# A minibinder at the pocket of a bacterial cupin

The target is a bacterial cupin, a member of a family built on a small β-barrel. Its binding site combines a pocket, lined with histidines and hydrophobic side chains, with the loops at its rim.

Target sequence: MSEKTTGAFASHIQDANWEEGLRPYFLYRDLGINTATDGKVLAHVIRANQSCDGPMGYHSHALDFQMNYLLKGWARLDFEDIGEIRVEAGDAWYQPPGIKHEVLEYSDDFEVIEITMPAEFPTHDESR

The binder has 64 residues, arranged as three helices and a C-terminal tail.

Starting sequence: SEEELREELKEEIREMVGRALAEGVSKEEVYRRAERIGERVFPGASREEVLKLARQFLTYPNRI

Structure prediction before any mutation:
């Protein structure tokens, strides 16, 4: 049995690579965790790339675990069970598997670390 | 120029992936569509480069 495939490492901010996603409003910094865990865990930083243009779409994720920790700025979120909440830098929130939710608004300096298990998962559009 | 073609390829694949996700098509079909776009828009691009763009947009659908 092979004993190791990835050793300890750091992802240094000065070497960060920021990539566009499907839509232009966020940039993503991969932290190497998906590769290091062979798809078991995703951890990446998400940063606003343009001013918020309205609610981002009610949806759910088919996954086992998801959390976010807000590094900068603020956001307004809506969850089907608790309704609207506001989060600010230093706050974290948990998104239960399959919960219907939406990012309603985010600040121009919004920046968050998002962690999921598994690293790849389906997302479904939802009706309110 | 190659830079203009690469940018056009990126935007064509972005638009296609957005439509494909709305249609609910399989990842295999998304990759087939990406290959056809690559052949049409930027034939000089490698298959690997084209598929990487499609995977990137499937990976980051811009919703937390």
């Amino acid at each position: 049995m092979s004993e190791k495939t990835t050793g300890a490492f750091a992802s240094h901010i000065q070497d960060a690579n920021w990539e566009e996603g499907l839509r232009p409003y966020f940039l993503y910094r991969d932290l190497g965790i998906n590769t290091a865990t062979d798809g078991k865990v995703l951890a990446h930083v998400i940063r606003a790339n343009q001013s918020c243009d309205g609610p981002m779409g009610y949806h759910s994720h088919a996954l086992d675990f998801q959390m976010n920790y807000l590094l900068k700025g603020w956001a307004r979120l809506d969850f089907e069970d608790i309704g609207e909440i506001r989060v600010e830098a230093g706050d974290a929130w948990y998104q239960p598997p399959g919960i219907k939710h939406e990012v309603l608004e985010y600040s121009d300096d919004f920046e968050v670390i998002e962690i999921t298990m598994p690293a790849e998962f389906p997302t479904h559009d939802e009706s309110r | 120029s190659e830079e203009e073609l690469r940018e056009e390829l990126k935007e064509e694949i972005r638009e296609m992936v957005g439509r494909a996700l709305a249609e609910g098509v399989s990842k295999e079909e998304v990759y087939r569509r990406a290959e056809r776009i690559g052949e049409r828009v930027f034939p000089g691009a490698s298959r690997e480069e084209v598929l990487k763009l499609a995977r990137q947009f499937l990976t980051y659908p811009n919703r937390i």

Binder helices 1 and 3 meet the target's rim loop around E20, G21 and L22, while the tail reaches into the pocket. All structures and binding effects described here are computed rather than measured. Each mutant is compared with the reference, the best design up to that point.

## The tail at the pocket

Following R63H, the binder is predicted to hold the target about as tightly as the starting design, which remains the reference. Arginine forms a salt bridge with target D125 and rests against H59, but lies near the target's positively charged R23. Histidine instead hydrogen-bonds to target E114 and touches F121, apparently an even trade.

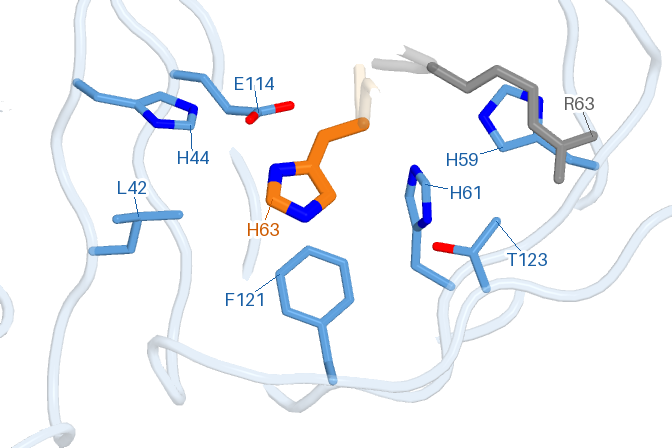
Binder R63H, with the old side chain in gray, the new in orange, and target residues including H59, E114 and F121 in blue. Throughout, dashed lines are the polar contacts of just the one model drawn; the text counts only contacts that most of the models share.

Carrying P61A, the binder is predicted to bind far better, and it becomes the reference. Proline only grazes target L22, whereas alanine settles against it and makes a backbone hydrogen bond to target R23. Binder I64 also reaches target V103, although the backbone of binder N62 loses its bond to target Y28. Removing the rigid proline ring plausibly lets the tail seat more comfortably.

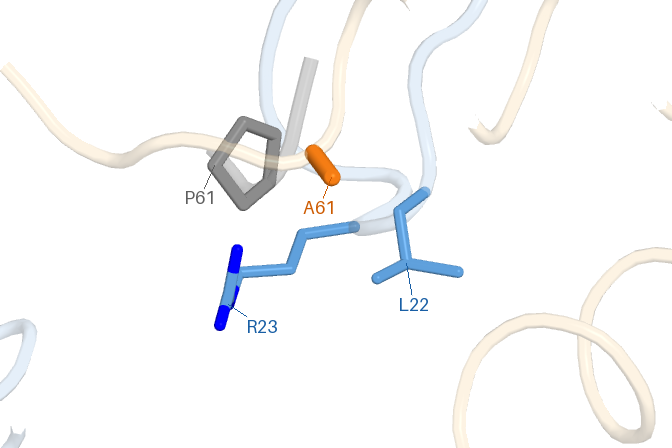
Binder P61A beside target L22 and R23.

R14K, Y60F and R63W are evaluated together, and the prediction is strongly unfavorable. On helix 1, lysine keeps the salt bridge to target E20 but loses arginine's hydrogen bonds to the target backbone at G21 and L22. Phenylalanine loses contact with target G21, and tryptophan exchanges the bridge to target D125 for contacts with target Y25 and M56. No single mutation can be assigned the blame.

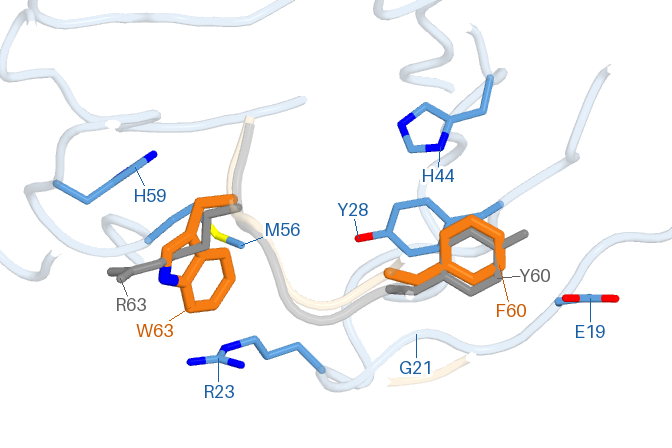
Binder R63W and Y60F among target residues including Y28, H44, M56 and H59.

## The helices and the rim

Following R6E, the binder is expected to bind less tightly. Neither side chain at this helix 1 position makes a lasting target contact, though binder Y60 slips away from target G21. The charge reversal may be felt at a distance by the target's acidic E19 and E20, but direct contacts do not explain the result.

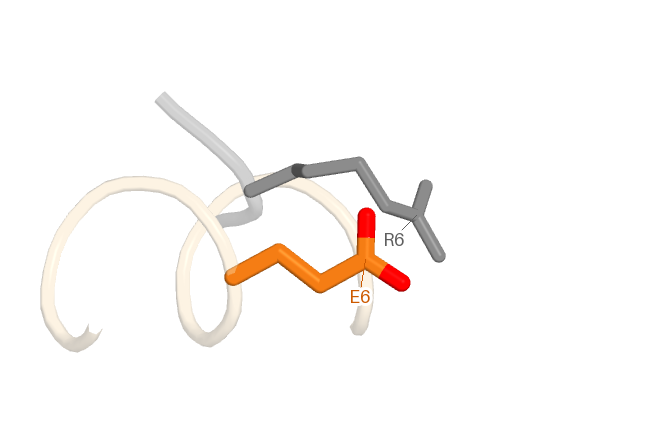
Binder R6E, with no target residue near enough to show.

Carrying K27R on helix 2, the binder fares worse in the prediction. Both side chains form a salt bridge with target E120, and in the mutant binder R55 joins in. However, binder Y60 loses target G21, and binder R63 loses its packing against target R23 and its backbone bond to target H61. These losses in the tail may outweigh the extra ion pair.

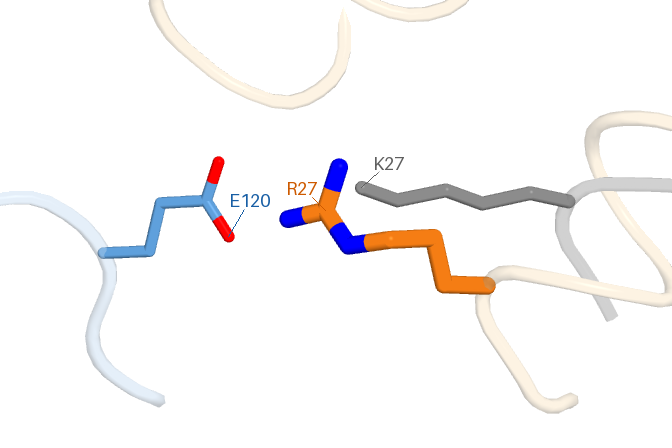
Binder K27R beside target E120.

G18A, E49F and Q56S are assessed as a group, and the predicted effect is favorable, so all three enter the reference. Binder position 18 on helix 1 still only brushes target L22, and position 49 on helix 3 has no persistent partner before or after. Further along helix 3, serine keeps glutamine's hydrogen bond to the backbone of target E20 without pressing against E19. Binder R14 gains contact with target P24, while binder Y60 loses target G21. This mutant alone cannot apportion the credit.

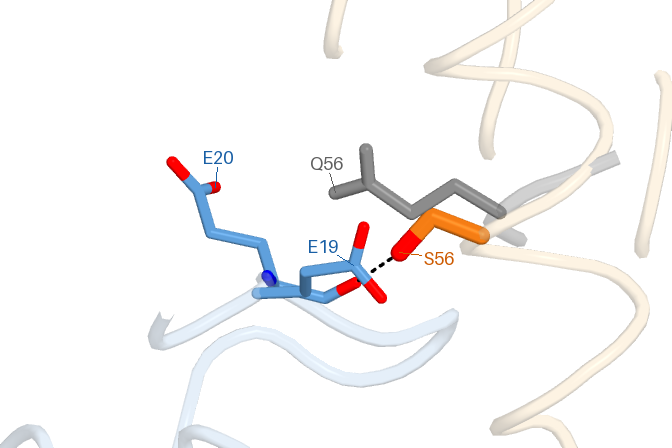
Binder Q56S beside target E19 and E20.

Following E11R, predicted binding is tighter, and the mutation is carried forward. Neither residue at this helix 1 position engages the target consistently. A more positive helix may suit the acidic rim, an inference that also fits R6E.

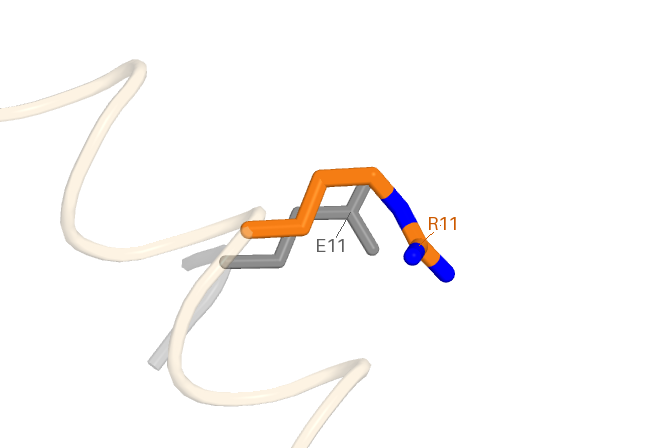
Binder E11R, with no target residue within drawing distance.

Carrying F57Y on helix 3, the binder is predicted to bind worse than the reference. Either ring lies against target E20, G21 and L22, but the neighbors shift. Binder R14 loses its bond to the backbone of target L22, and binder K10 and Y60 stop packing against target E20 and H44, respectively. Although binder N62 gains pocket contacts, the added hydroxyl seems to disturb the fit along the rim.

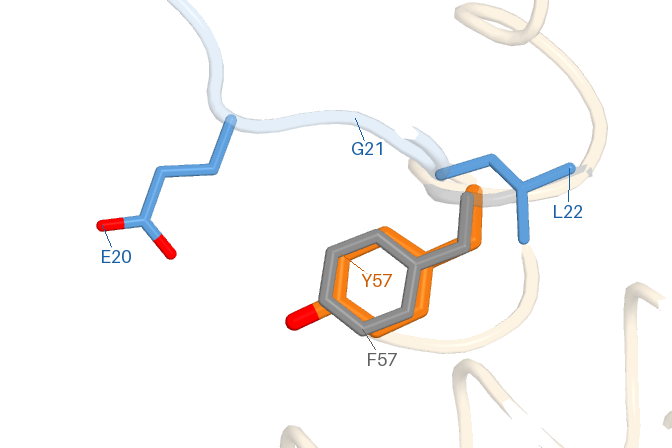
Binder F57Y with target E20, G21 and L22.

For K10N on helix 1, the computed verdict is unfavorable. Lysine lies along target E20 and forms a salt bridge with it, while the shorter, neutral asparagine offers only a hydrogen bond. Reach and positive charge probably both matter opposite this carboxylate.

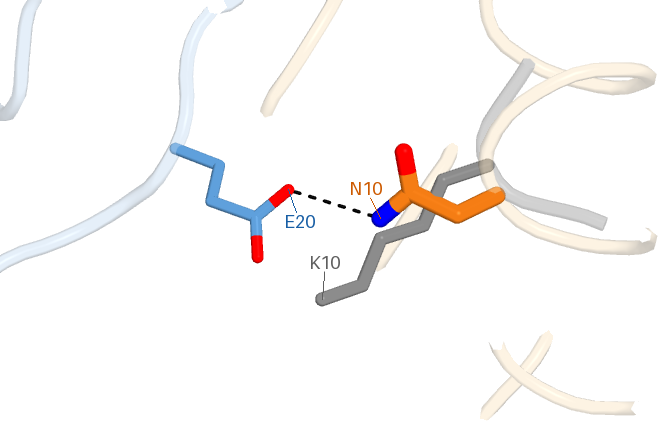
Binder K10N beside target E20.

## The mouth of the pocket

Following Y60F alone, the binder is expected to hold the target less tightly. Phenylalanine preserves the tail's backbone pairing with target L22 and its contacts with target E19 and Y28, but touches D30 in place of H44. Binder R14 loses its bond to the target L22 backbone, and binder N62 changes partners. The tyrosine hydroxyl may help position the ring, even without an evident hydrogen bond of its own.

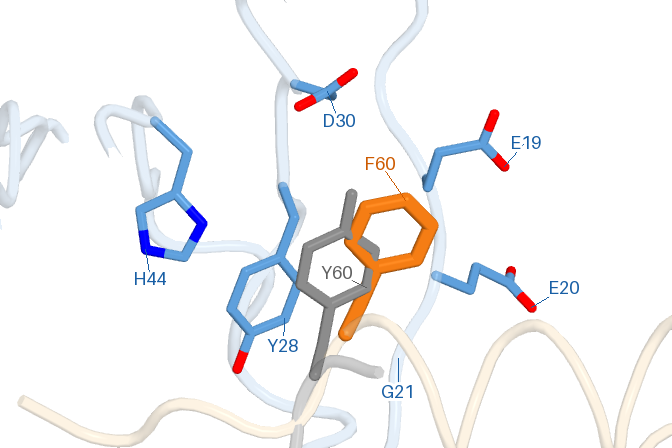
Binder Y60F among target residues including E19, Y28, D30 and H44.

Carrying Y60Q, the binder is modelled as binding far worse. Glutamine stays with target Y28, adding a backbone hydrogen bond to it, but gives up target E19, H44 and the backbone pairing with L22. The salt bridge from binder K10 to target E20 also disappears. The milder penalty for phenylalanine suggests that an aromatic ring helps keep the tail aligned with the rim.

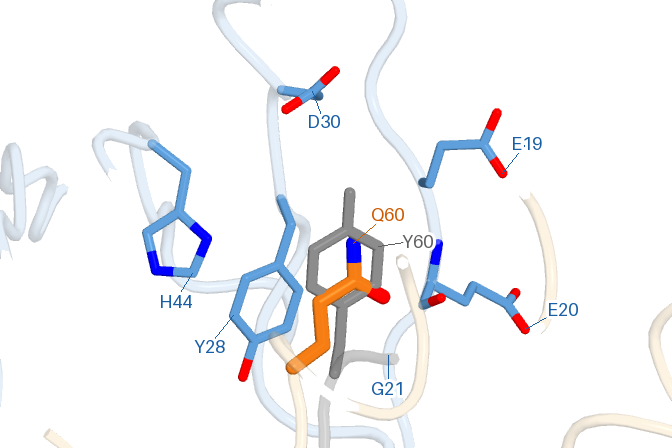
Binder Y60Q near target E19, Y28, D30 and H44.

R63E is evaluated next, and the prediction is unfavorable. Glutamate turns the like-charge encounter with target R23 into a salt bridge and hydrogen-bonds to target Y25. It forfeits arginine's links to target D125, H59 and the G57 backbone. Since histidine is tolerated here and bonds to target E114, this position may prefer a side chain that can partner one of the target's acids.

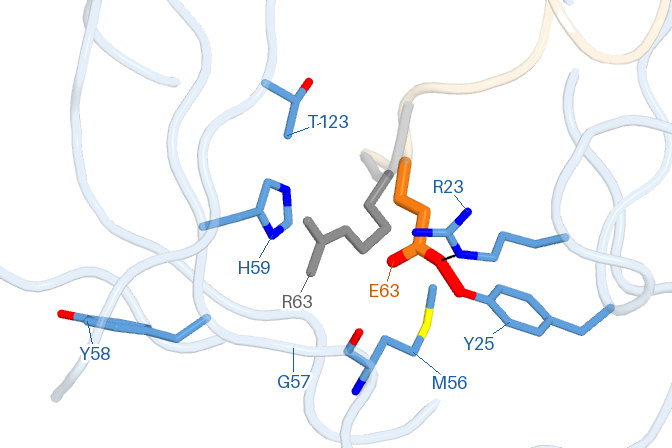
Binder R63E with target residues including R23, Y25, G57 and H59.

## Where helices and tail meet the rim

Following S56Q, which restores the original glutamine, predicted binding is far weaker. The bond to the backbone of target E20 survives, but a hydrogen bond that serine makes to target E19 in the current reference gives way to simple packing. Binder K10 loses target E20, and binder R14 loses target P24. This reversion isolates the value of serine, whose small size probably lets the helices approach the rim closely.

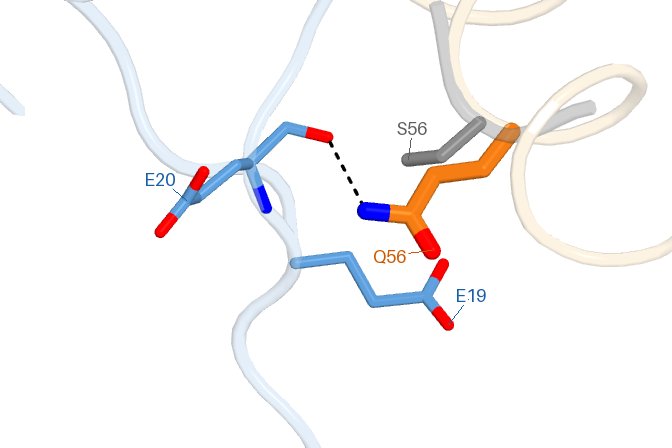
Binder S56Q next to target E19 and E20.

Carrying K10H, Y60D and R63M, the binder is predicted to bind far worse. The mutations remove the lysine paired with target E20, the ring against target Y28 and H44, and the arginine paired with target D125. The mutant cannot be placed reliably on the target, so its new contacts are unknown.

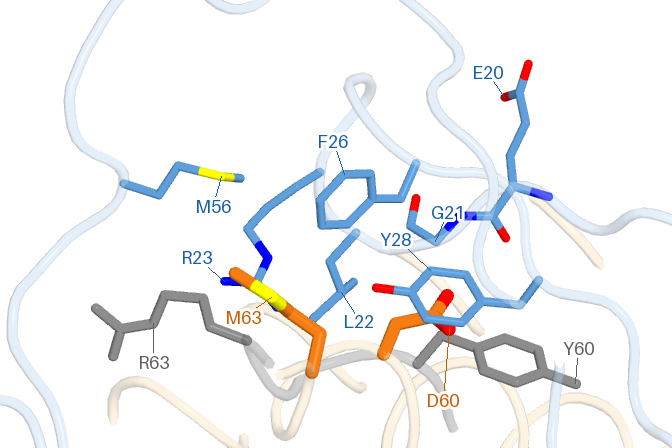
Binder R63M and Y60D as tentatively modelled near target L22, R23, F26 and Y28.

R14H, F57Y and R63Y are assessed jointly, and the computed effect is strongly unfavorable. In the reference, the two arginines pair with target E20 and D125, and the phenylalanine covers the rim loop. The mutant's binding geometry is too uncertain to interpret. F57Y is unfavorable alone, but its share of this larger loss is unclear.

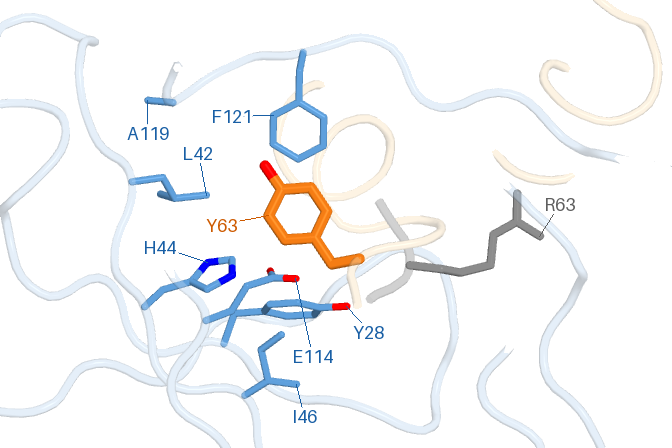
Binder R63Y in an uncertain placement near target Y28, H44, E114 and F121.

Following R14V, the binder is expected to bind much less tightly. Valine still touches target L22, but loses the salt bridge to target E20, the hydrogen bonds to the G21 and L22 backbone, and the contact with P24. Hydrophobic contact alone appears a poor substitute for a guanidinium group, which can engage a carboxylate and backbone carbonyls at once.

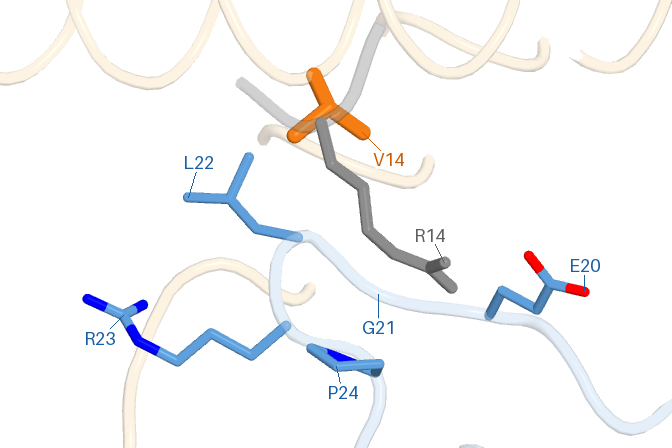
Binder R14V along the target loop from E20 to P24.

Carrying A61Y, the binder falls below the reference in predicted binding. Like alanine, tyrosine touches target L22 and makes a backbone bond to target R23, but binder R63 loses its bond to the backbone of target G57. The bulky ring may nudge the tail, though the contacts offer only a partial explanation.

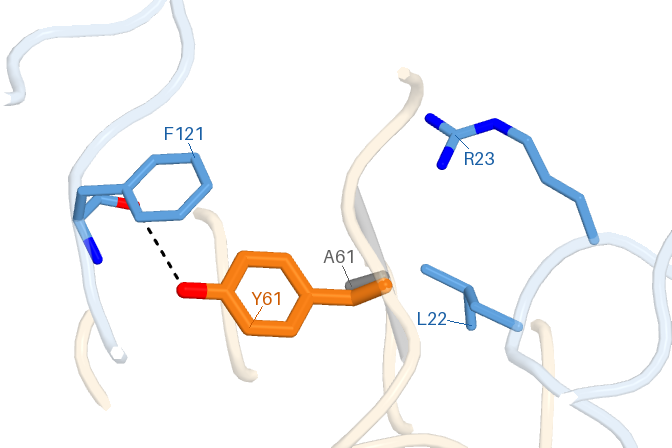
Binder A61Y with target L22, R23 and F121.

## The interface as a whole

The best design carries E11R, G18A, E49F, Q56S and P61A. It is predicted to bind far better than the starting design, and its interface is modelled with confidence.

Final sequence: SEEELREELKREIREMVARALAEGVSKEEVYRRAERIGERVFPGASREFVLKLARSFLTYANRI

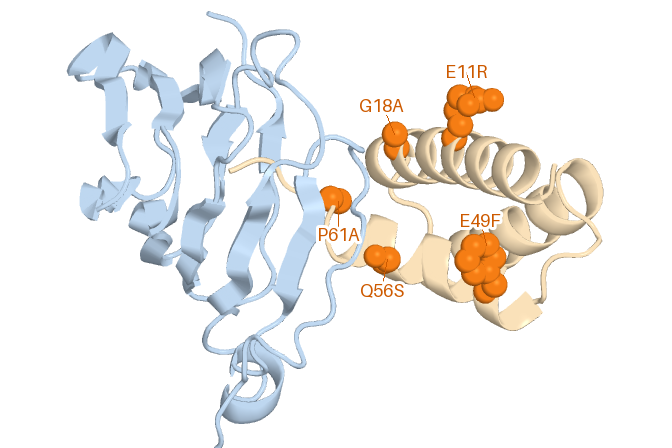
The final complex, with the target in pale blue, the binder in pale orange, and side chains that differ from the start as orange spheres.

At the target's rim, the predictions favor long, positive side chains on binder helix 1: K10 for target E20, and R14 for both that carboxylate and the adjoining backbone. They also prefer arginine to glutamate at binder positions 6 and 11, outside direct contact. Helix 3 does best with a small hydrogen-bonding serine at 56 and with phenylalanine rather than tyrosine at 57.

In the binder's tail, they favor tyrosine at 60, a compact alanine at 61, and arginine or histidine at 63. Binder I64 sits among target F26, I46, V103 and F110, which suggests a hydrophobic requirement, although no mutant tests it. The predictions argue against shortening the basic side chains that face target E20, lengthening serine 56 to glutamine, removing the ring at 60, placing proline or a bulky ring at 61, and putting an acid at 63.